How does an antibody grip a surface covered in negative charge? This site, on a carrier domain-containing protein from an unclassified Paenibacillus, mixes glutamates and aspartate with small nonpolar patches across helices and loops. A binder has to cover those patches while offering the acids something in exchange for the water they lose.

Target: MTRDYIYEAIVQMITGHMNLPIAPETIAEELPLGDAGLALDSIQIIELAARIESQLGVKLSDSELLDIGGYTLGELLDTLQRRSEAV

Starting antibody Fv: VH: EVQLLESGGGVVQPGGSLRLSCAASGFTYSIPRMNWVRQAPGRGLEWVSAIWGRFGTTYYADSVKGRFTISRDNSKNTLYLQMNSLRAEDTAVYYCAKYKGRRGGRYTANGIAYWGQGTLVTVSS VL: DIVMTQSPLSLPVTPGEPASISCRSSQSLLLGKGNTFLDWYLQKPGQSPQLLIYLVSKRASGVPDRFSGSGSGTDFTLKISRVEAEDVGVYYCMQGLQAPRTFGQGTRLEIK

Binder residues carry H: for the heavy chain or L: for the light, numbered sequentially along each chain, and target residues have no prefix. All structures and binding changes here come from a model's assessment of each variant, not from measurement. Each trial mutates the reference, the best design so far.

## Trial 1: Around the glutamates

What happens with F to I at position H:55, Y to W at H:99 and R to L at L:101? The phenylalanine lies against Y5, E8, A9 and Q12. The tyrosine touches E25, with which the arginine forms a salt bridge.

Result: Predicted binding is about the same, and the reference stays. H:W99 still touches E25, but H:I55 has no lasting contact and L:L101 only grazes A23. The lost contacts may be dispensable, or the tryptophan may compensate.

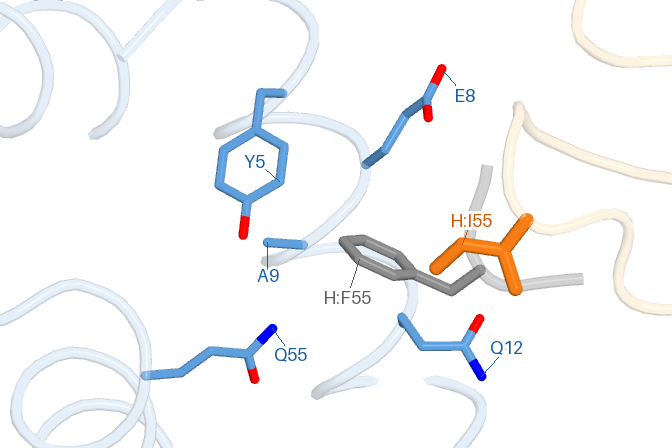
F to I at H:55, with the old side chain gray, the new one orange, and target residues including Y5, E8, A9 and Q12 blue. In every panel, a dashed line is a polar contact in that particular model; some don't hold up in repeat predictions, and the text doesn't count them.

## Trial 2: A leucine in CDR-L3

What does L to T at position L:97 do? The leucine makes a backbone-to-backbone hydrogen bond with A23.

Result: The predicted effect is strongly negative, and the model cannot place the binder with confidence. Threonine has the same backbone groups, so that bond alone does not explain the loss. Leucine may support the loop's shape.

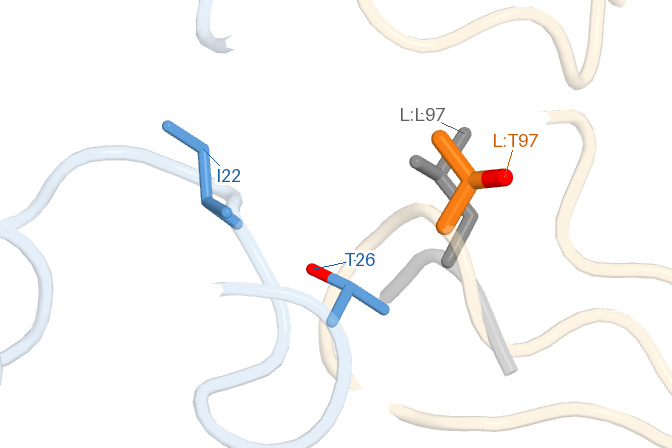
L to T at L:97, near target I22 and T26.

## Trial 3: Across three loops

How does the design take R to A at position H:54, L to F at L:31 and G to A at L:96? The arginine touches Y5 and holds E8 through a salt bridge and a backbone hydrogen bond. The leucine meets L38, and the glycine brushes A23 and T26.

Result: The combination is predicted to diminish binding. No reliable arrangement of the complex emerges, and no single mutation can be blamed.

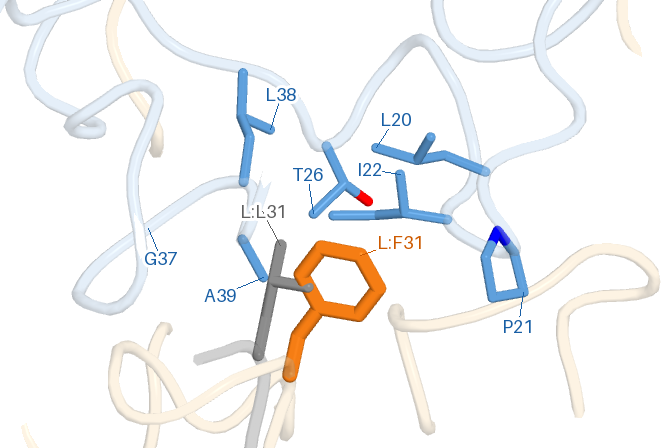
L to F at L:31, with target residues including I22, T26 and L38.

## Trial 4: Three nonpolar residues

What about P to L at position H:32, W to I at H:52 and L to T at L:31? The proline has no stable target contact, the tryptophan spans Y7, E8, V11 and P24, and the leucine touches L38.

Result: The modelled interface deteriorates sharply, leaving the binder's placement uncertain. Losing the broad tryptophan ring is a plausible cause, though the other mutations may contribute.

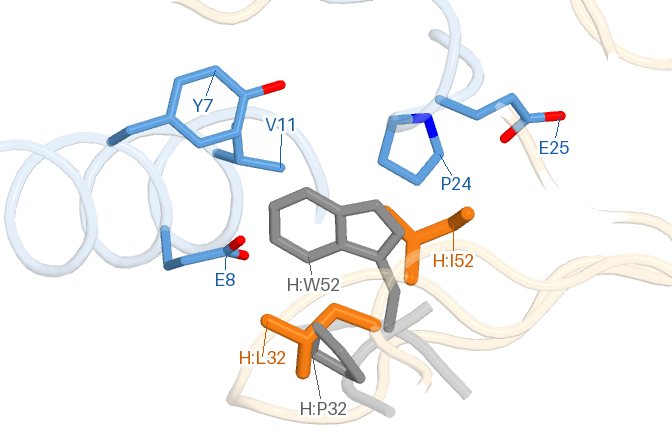
W to I at H:52 and P to L at H:32, with target Y7, E8, V11, P24 and E25.

## Trial 5: One ring for another

What if the only mutation is W to Y at position H:52, replacing the ring that covers Y7, E8, V11 and P24?

Result: The predicted effect is neutral, so tryptophan stays. Tyrosine rests on P24 and E25 and hydrogen-bonds to the latter, which may offset its smaller footprint.

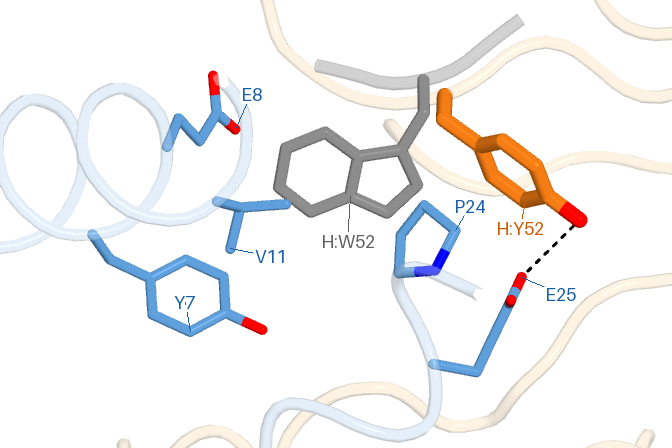
W to Y at H:52, beside target Y7, E8, V11, P24 and E25.

## Trial 6: An alanine in CDR-L3

What follows from A to Y at position L:99? The alanine only just reaches A23.

Result: The modelled interface improves greatly, and this variant becomes the reference. Tyrosine lies along A23, P24 and E25 and hydrogen-bonds to E25. It probably suits this patch because its ring covers nonpolar surface while its hydroxyl partners the acid. Some CDR-L1 contacts also rearrange.

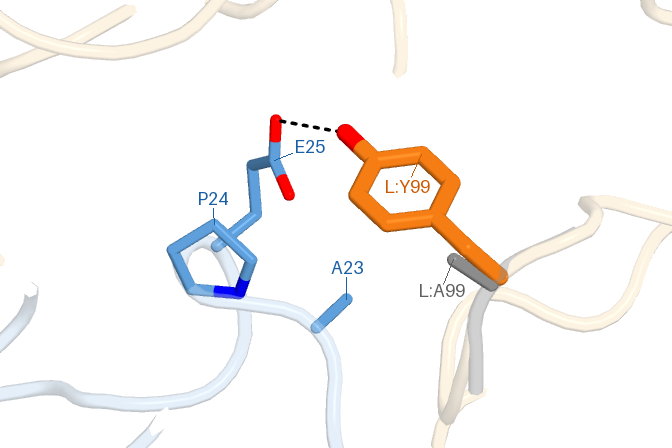
A to Y at L:99, with target A23, P24 and E25.

## Trial 7: Two arginines and a ring

How do F to N at position H:55, R to H at H:102 and R to Y at L:101 fare? The phenylalanine sits on the helix around E8, while the arginines form salt bridges with D4 and E25, respectively.

Result: By the model, binding is about as likely as before, and the reference stands. H:H102 lets go of D4, but H:N55 hydrogen-bonds to Q12, and L:Y101 touches A23 and hydrogen-bonds to E25. Neutral hydrogen bonds may be standing in for charge pairs.

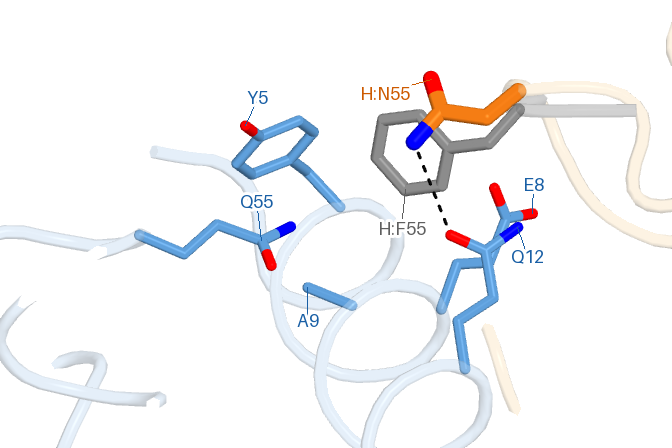
F to N at H:55, with target residues including Y5, E8, A9 and Q12.

## Trial 8: A glycine in CDR-L3

What does G to L at position L:96 bring? The glycine makes only glancing contact with A23 and T26.

Result: This variant is much less likely to bind, by the model. Leucine gets no better hold on those residues, and contacts shift elsewhere, with H:F55 leaving Y5 and A9. The loop may need glycine's small size or backbone freedom to seat the antibody.

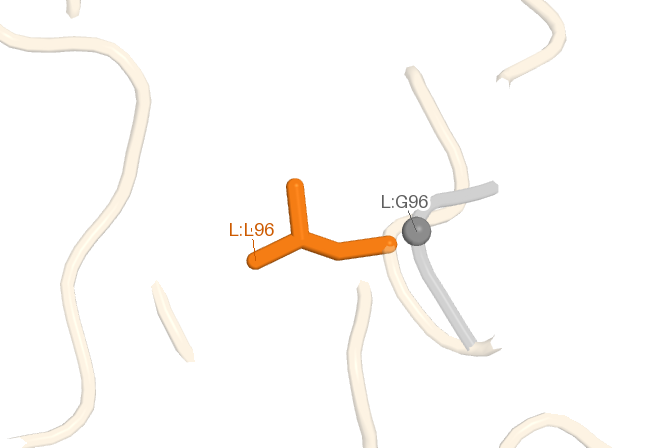
G to L at L:96, with no target residue close enough to show.

## Trial 9: The ring beside T26

How does F to L at position L:37 play out? The phenylalanine rests against T26.

Result: The mutation is predicted to diminish binding greatly. Leucine still meets T26, and L:N35 even gains a hydrogen bond to E30, so the contacts do not explain the drop. The ring might brace neighbouring loops.

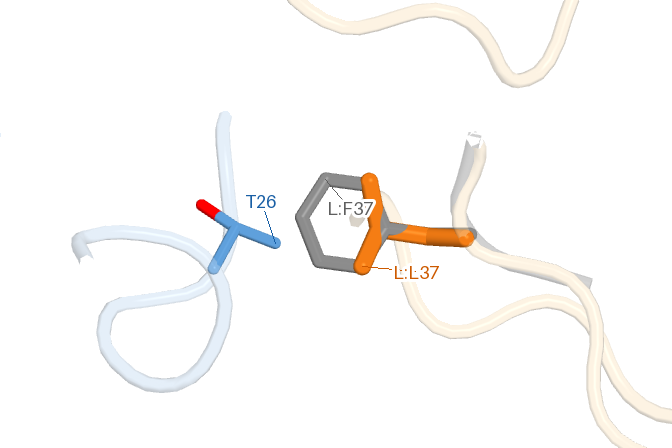
F to L at L:37, next to target T26.

## Trial 10: A glycine in CDR-L1

What comes of G to A at position L:34, where the glycine skims A36?

Result: The modelled interface holds about level, and the mutation is not kept. Alanine lightly brushes the target's L31 and A36, suggesting an edge position with room for a methyl group but little use for one.

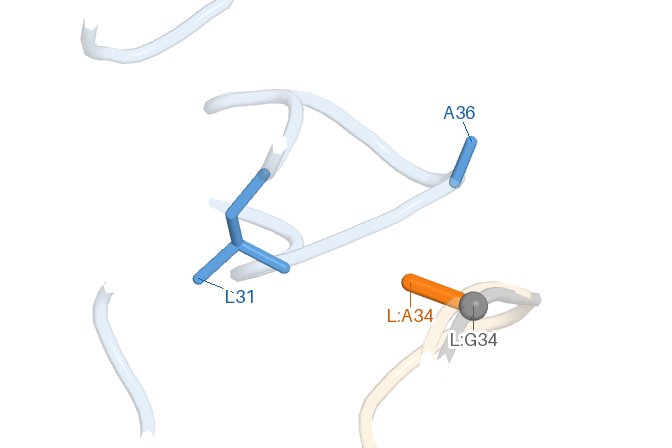
G to A at L:34, near target L31 and A36.

## Trial 11: From charge to amide

What is the effect of R to N at position H:54? The arginine touches Y5 and engages E8 by both salt bridge and backbone hydrogen bond.

Result: The predicted effect is positive, making this the new reference. Asparagine keeps the backbone bond and hydrogen-bonds to E8 through its side chain, while H:I31 settles against Y7 and E8. A compact polar group may let the heavy chain fit this helix more closely.

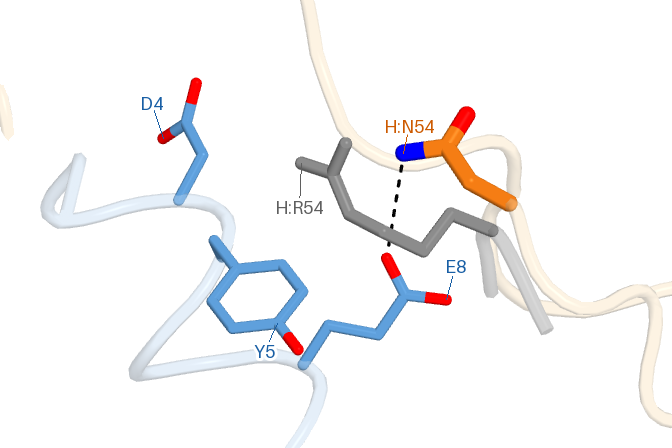
R to N at H:54, with target D4, Y5 and E8.

## Trial 12: Both sides of the site

What happens with T to M at position H:57, G to A at L:32 and N to Y at L:35? The threonine hydrogen-bonds to Q12, the glycine grazes A36 and G37, and the asparagine hydrogen-bonds to E30.

Result: Together they are predicted to boost binding, and all three enter the reference. H:M57 lies against Q12 and P24, L:A32 against G37, and L:Y35 against the target's L31. Nonpolar contact may be worth more here than hydrogen bonds that water can also supply, but the credit cannot be divided.

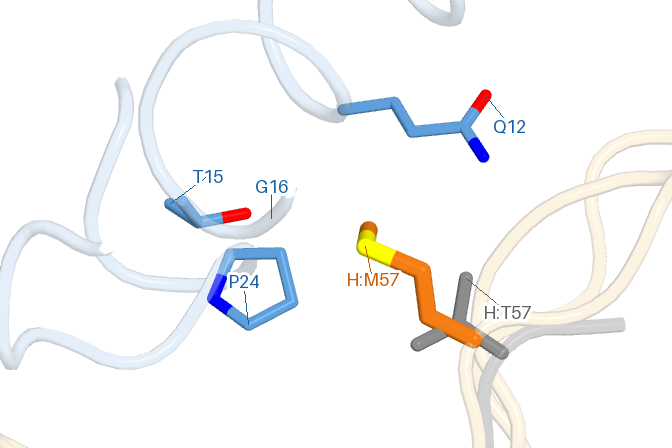
T to M at H:57, with target Q12, T15, G16 and P24.

## Trial 13: From amide to ring

What about N to Y at position H:54? The asparagine hydrogen-bonds to E8 through both backbone and side chain.

Result: The modelled interface deteriorates, so asparagine stays. Tyrosine leans on E8 and retains the backbone bond, but the side-chain bond disappears, as does the backbone bond from H:F55 to E8. This fits a preference for a short hydrogen-bond donor.

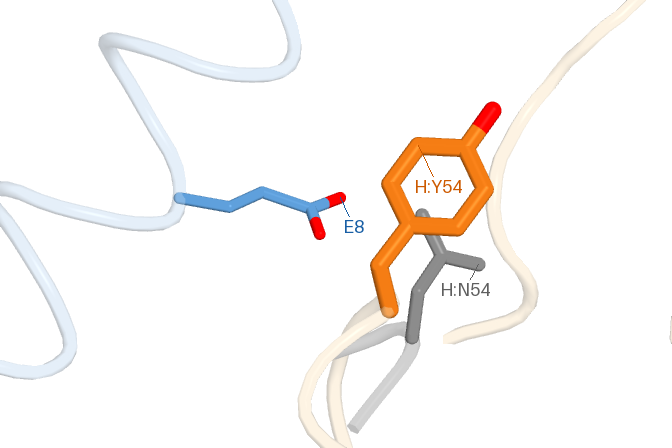
N to Y at H:54, beside target E8.

## Trial 14: Around P24

How do Y to E at position H:59, L to G at L:97 and Y to W at L:99 combine? H:Y59 touches P24, the leucine's backbone bonds to A23, and L:Y99 covers A23 to E25 and hydrogen-bonds to that glutamate.

Result: The predicted effect is heavily negative. H:E59 finds no stable contact, L:G97 loses the backbone bond, and L:W99 retains only P24. The binder shifts, taking H:W52 off Y7, E8 and V11. An added acid near an acidic surface, a looser loop and a missing hydroxyl could each contribute.

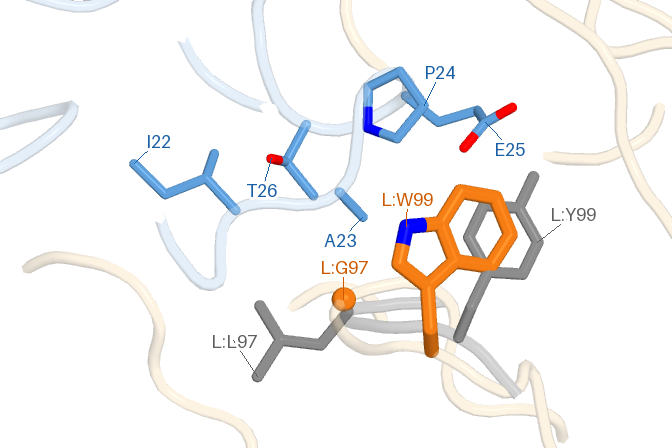
Y to W at L:99 and L to G at L:97, with target I22 through T26.

## Trial 15: Two tyrosines and a glutamine

What follows from Y to V at position H:29, Y to W at H:107 and Q to G at L:98? H:Y29 has no persistent target contact. H:Y107 lies on Y7 and E29 and hydrogen-bonds to D4 and, through its backbone, E29. The glutamine bonds to the backbone of P21.

Result: Binding becomes far less likely, by the model. H:W107 preserves the tyrosine's contacts and H:V29 remains off the target, but the bond to P21 goes, along with that from H:F55 to E8. Glycine may loosen CDR-L3, though nothing isolates it.

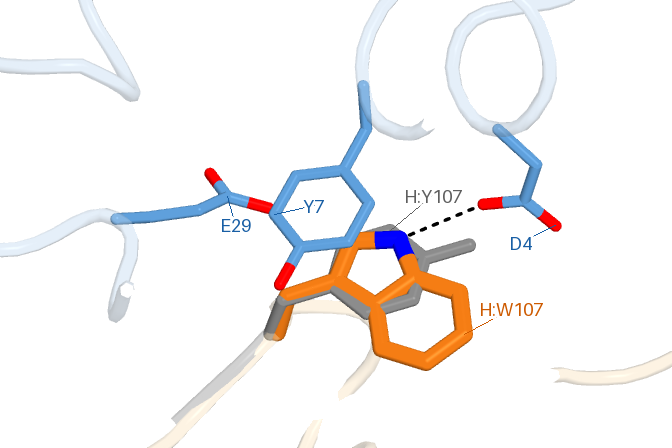
Y to W at H:107, with target D4, Y7 and E29.

## Trial 16: A proline in CDR-H1

What does I to P at position H:31 do? The isoleucine sits against Y7 and E8.

Result: Predicted binding hardly moves, and the reference is retained. Proline keeps E8 but leaves Y7, and H:F55 loses its backbone bond to E8. Neither lost contact appears essential, so that bond alone is unlikely to explain trials 13 and 15.

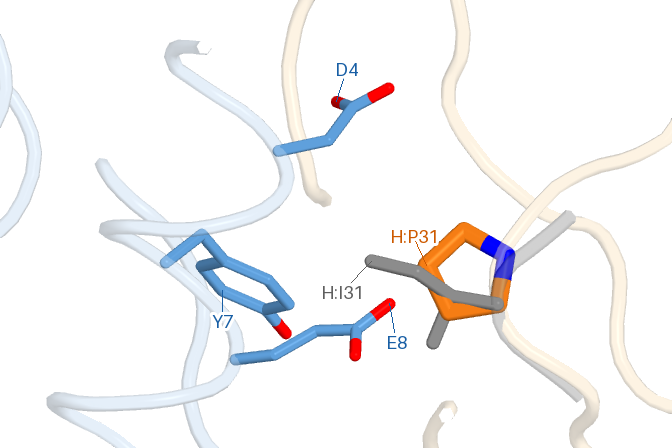
I to P at H:31, near target D4, Y7 and E8.

## Trial 17: Redistributing bulk

How does the design respond to Y to T at position H:59, Y to I at H:107 and G to M at L:96? H:Y59 touches P24, H:Y107 engages D4, Y7 and E29, and the glycine skims A23 and T26.

Result: The set is predicted to diminish binding. H:T59 leaves P24, H:I107 keeps Y7 and E29 but loses D4, and L:M96 reaches E25. H:R33 gains contacts with Y7, E8 and P24 as H:W52 loses Y7, E8 and V11. Given trial 8, replacing the glycine is a suspect, but either lost tyrosine could matter too.

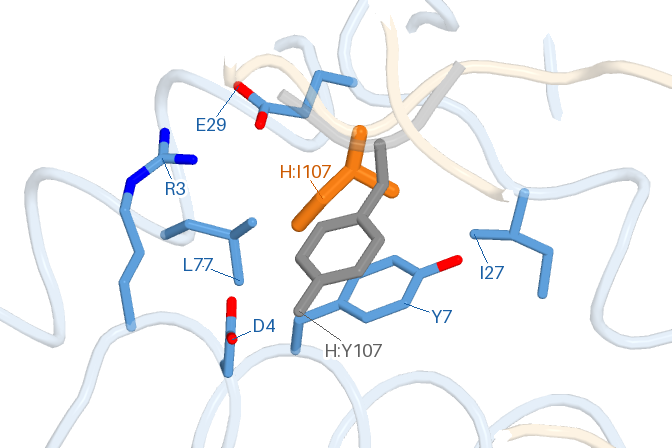
Y to I at H:107, with target residues including D4, Y7 and E29.

## What the predictions favor

The best design is the reference from trial 12, with a confidently modelled interface and far better predicted binding than the start. Its mutations leave H:N54, H:M57, L:A32, L:Y35 and L:Y99 in place.

Final design: VH: EVQLLESGGGVVQPGGSLRLSCAASGFTYSIPRMNWVRQAPGRGLEWVSAIWGNFGMTYYADSVKGRFTISRDNSKNTLYLQMNSLRAEDTAVYYCAKYKGRRGGRYTANGIAYWGQGTLVTVSS VL: DIVMTQSPLSLPVTPGEPASISCRSSQSLLLAKGYTFLDWYLQKPGQSPQLLIYLVSKRASGVPDRFSGSGSGTDFTLKISRVEAEDVGVYYCMQGLQYPRTFGQGTRLEIK

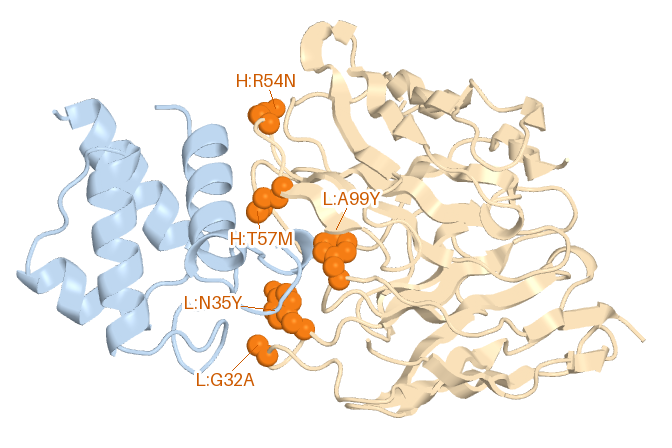
The whole final complex, with the target pale blue, the binder pale orange and the side chains that differ from the start as orange spheres.

The predictions favor aromatic cover around P24, paired with hydrogen-bond donors for the acids. Tyrosine at L:99 offers both and gives the clearest single gain. H:W52 spans from that patch to the helix bearing Y7 and E8, with tyrosine an acceptable substitute, while H:Y107 holds D4, Y7 and E29. Opposite charge is not always preferred: facing E8, asparagine at H:54 does better than arginine or tyrosine. On the flanks, the nonpolar contacts of H:M57, L:A32 and L:Y35 are favored as a set.

The predictions also favor keeping glycine at L:96, leucine at L:97 and phenylalanine at L:37. Avoid bulk at the first, threonine at the second and loss of the ring at the third. Their target contacts look modest, yet a single mutation at each greatly weakens predicted binding.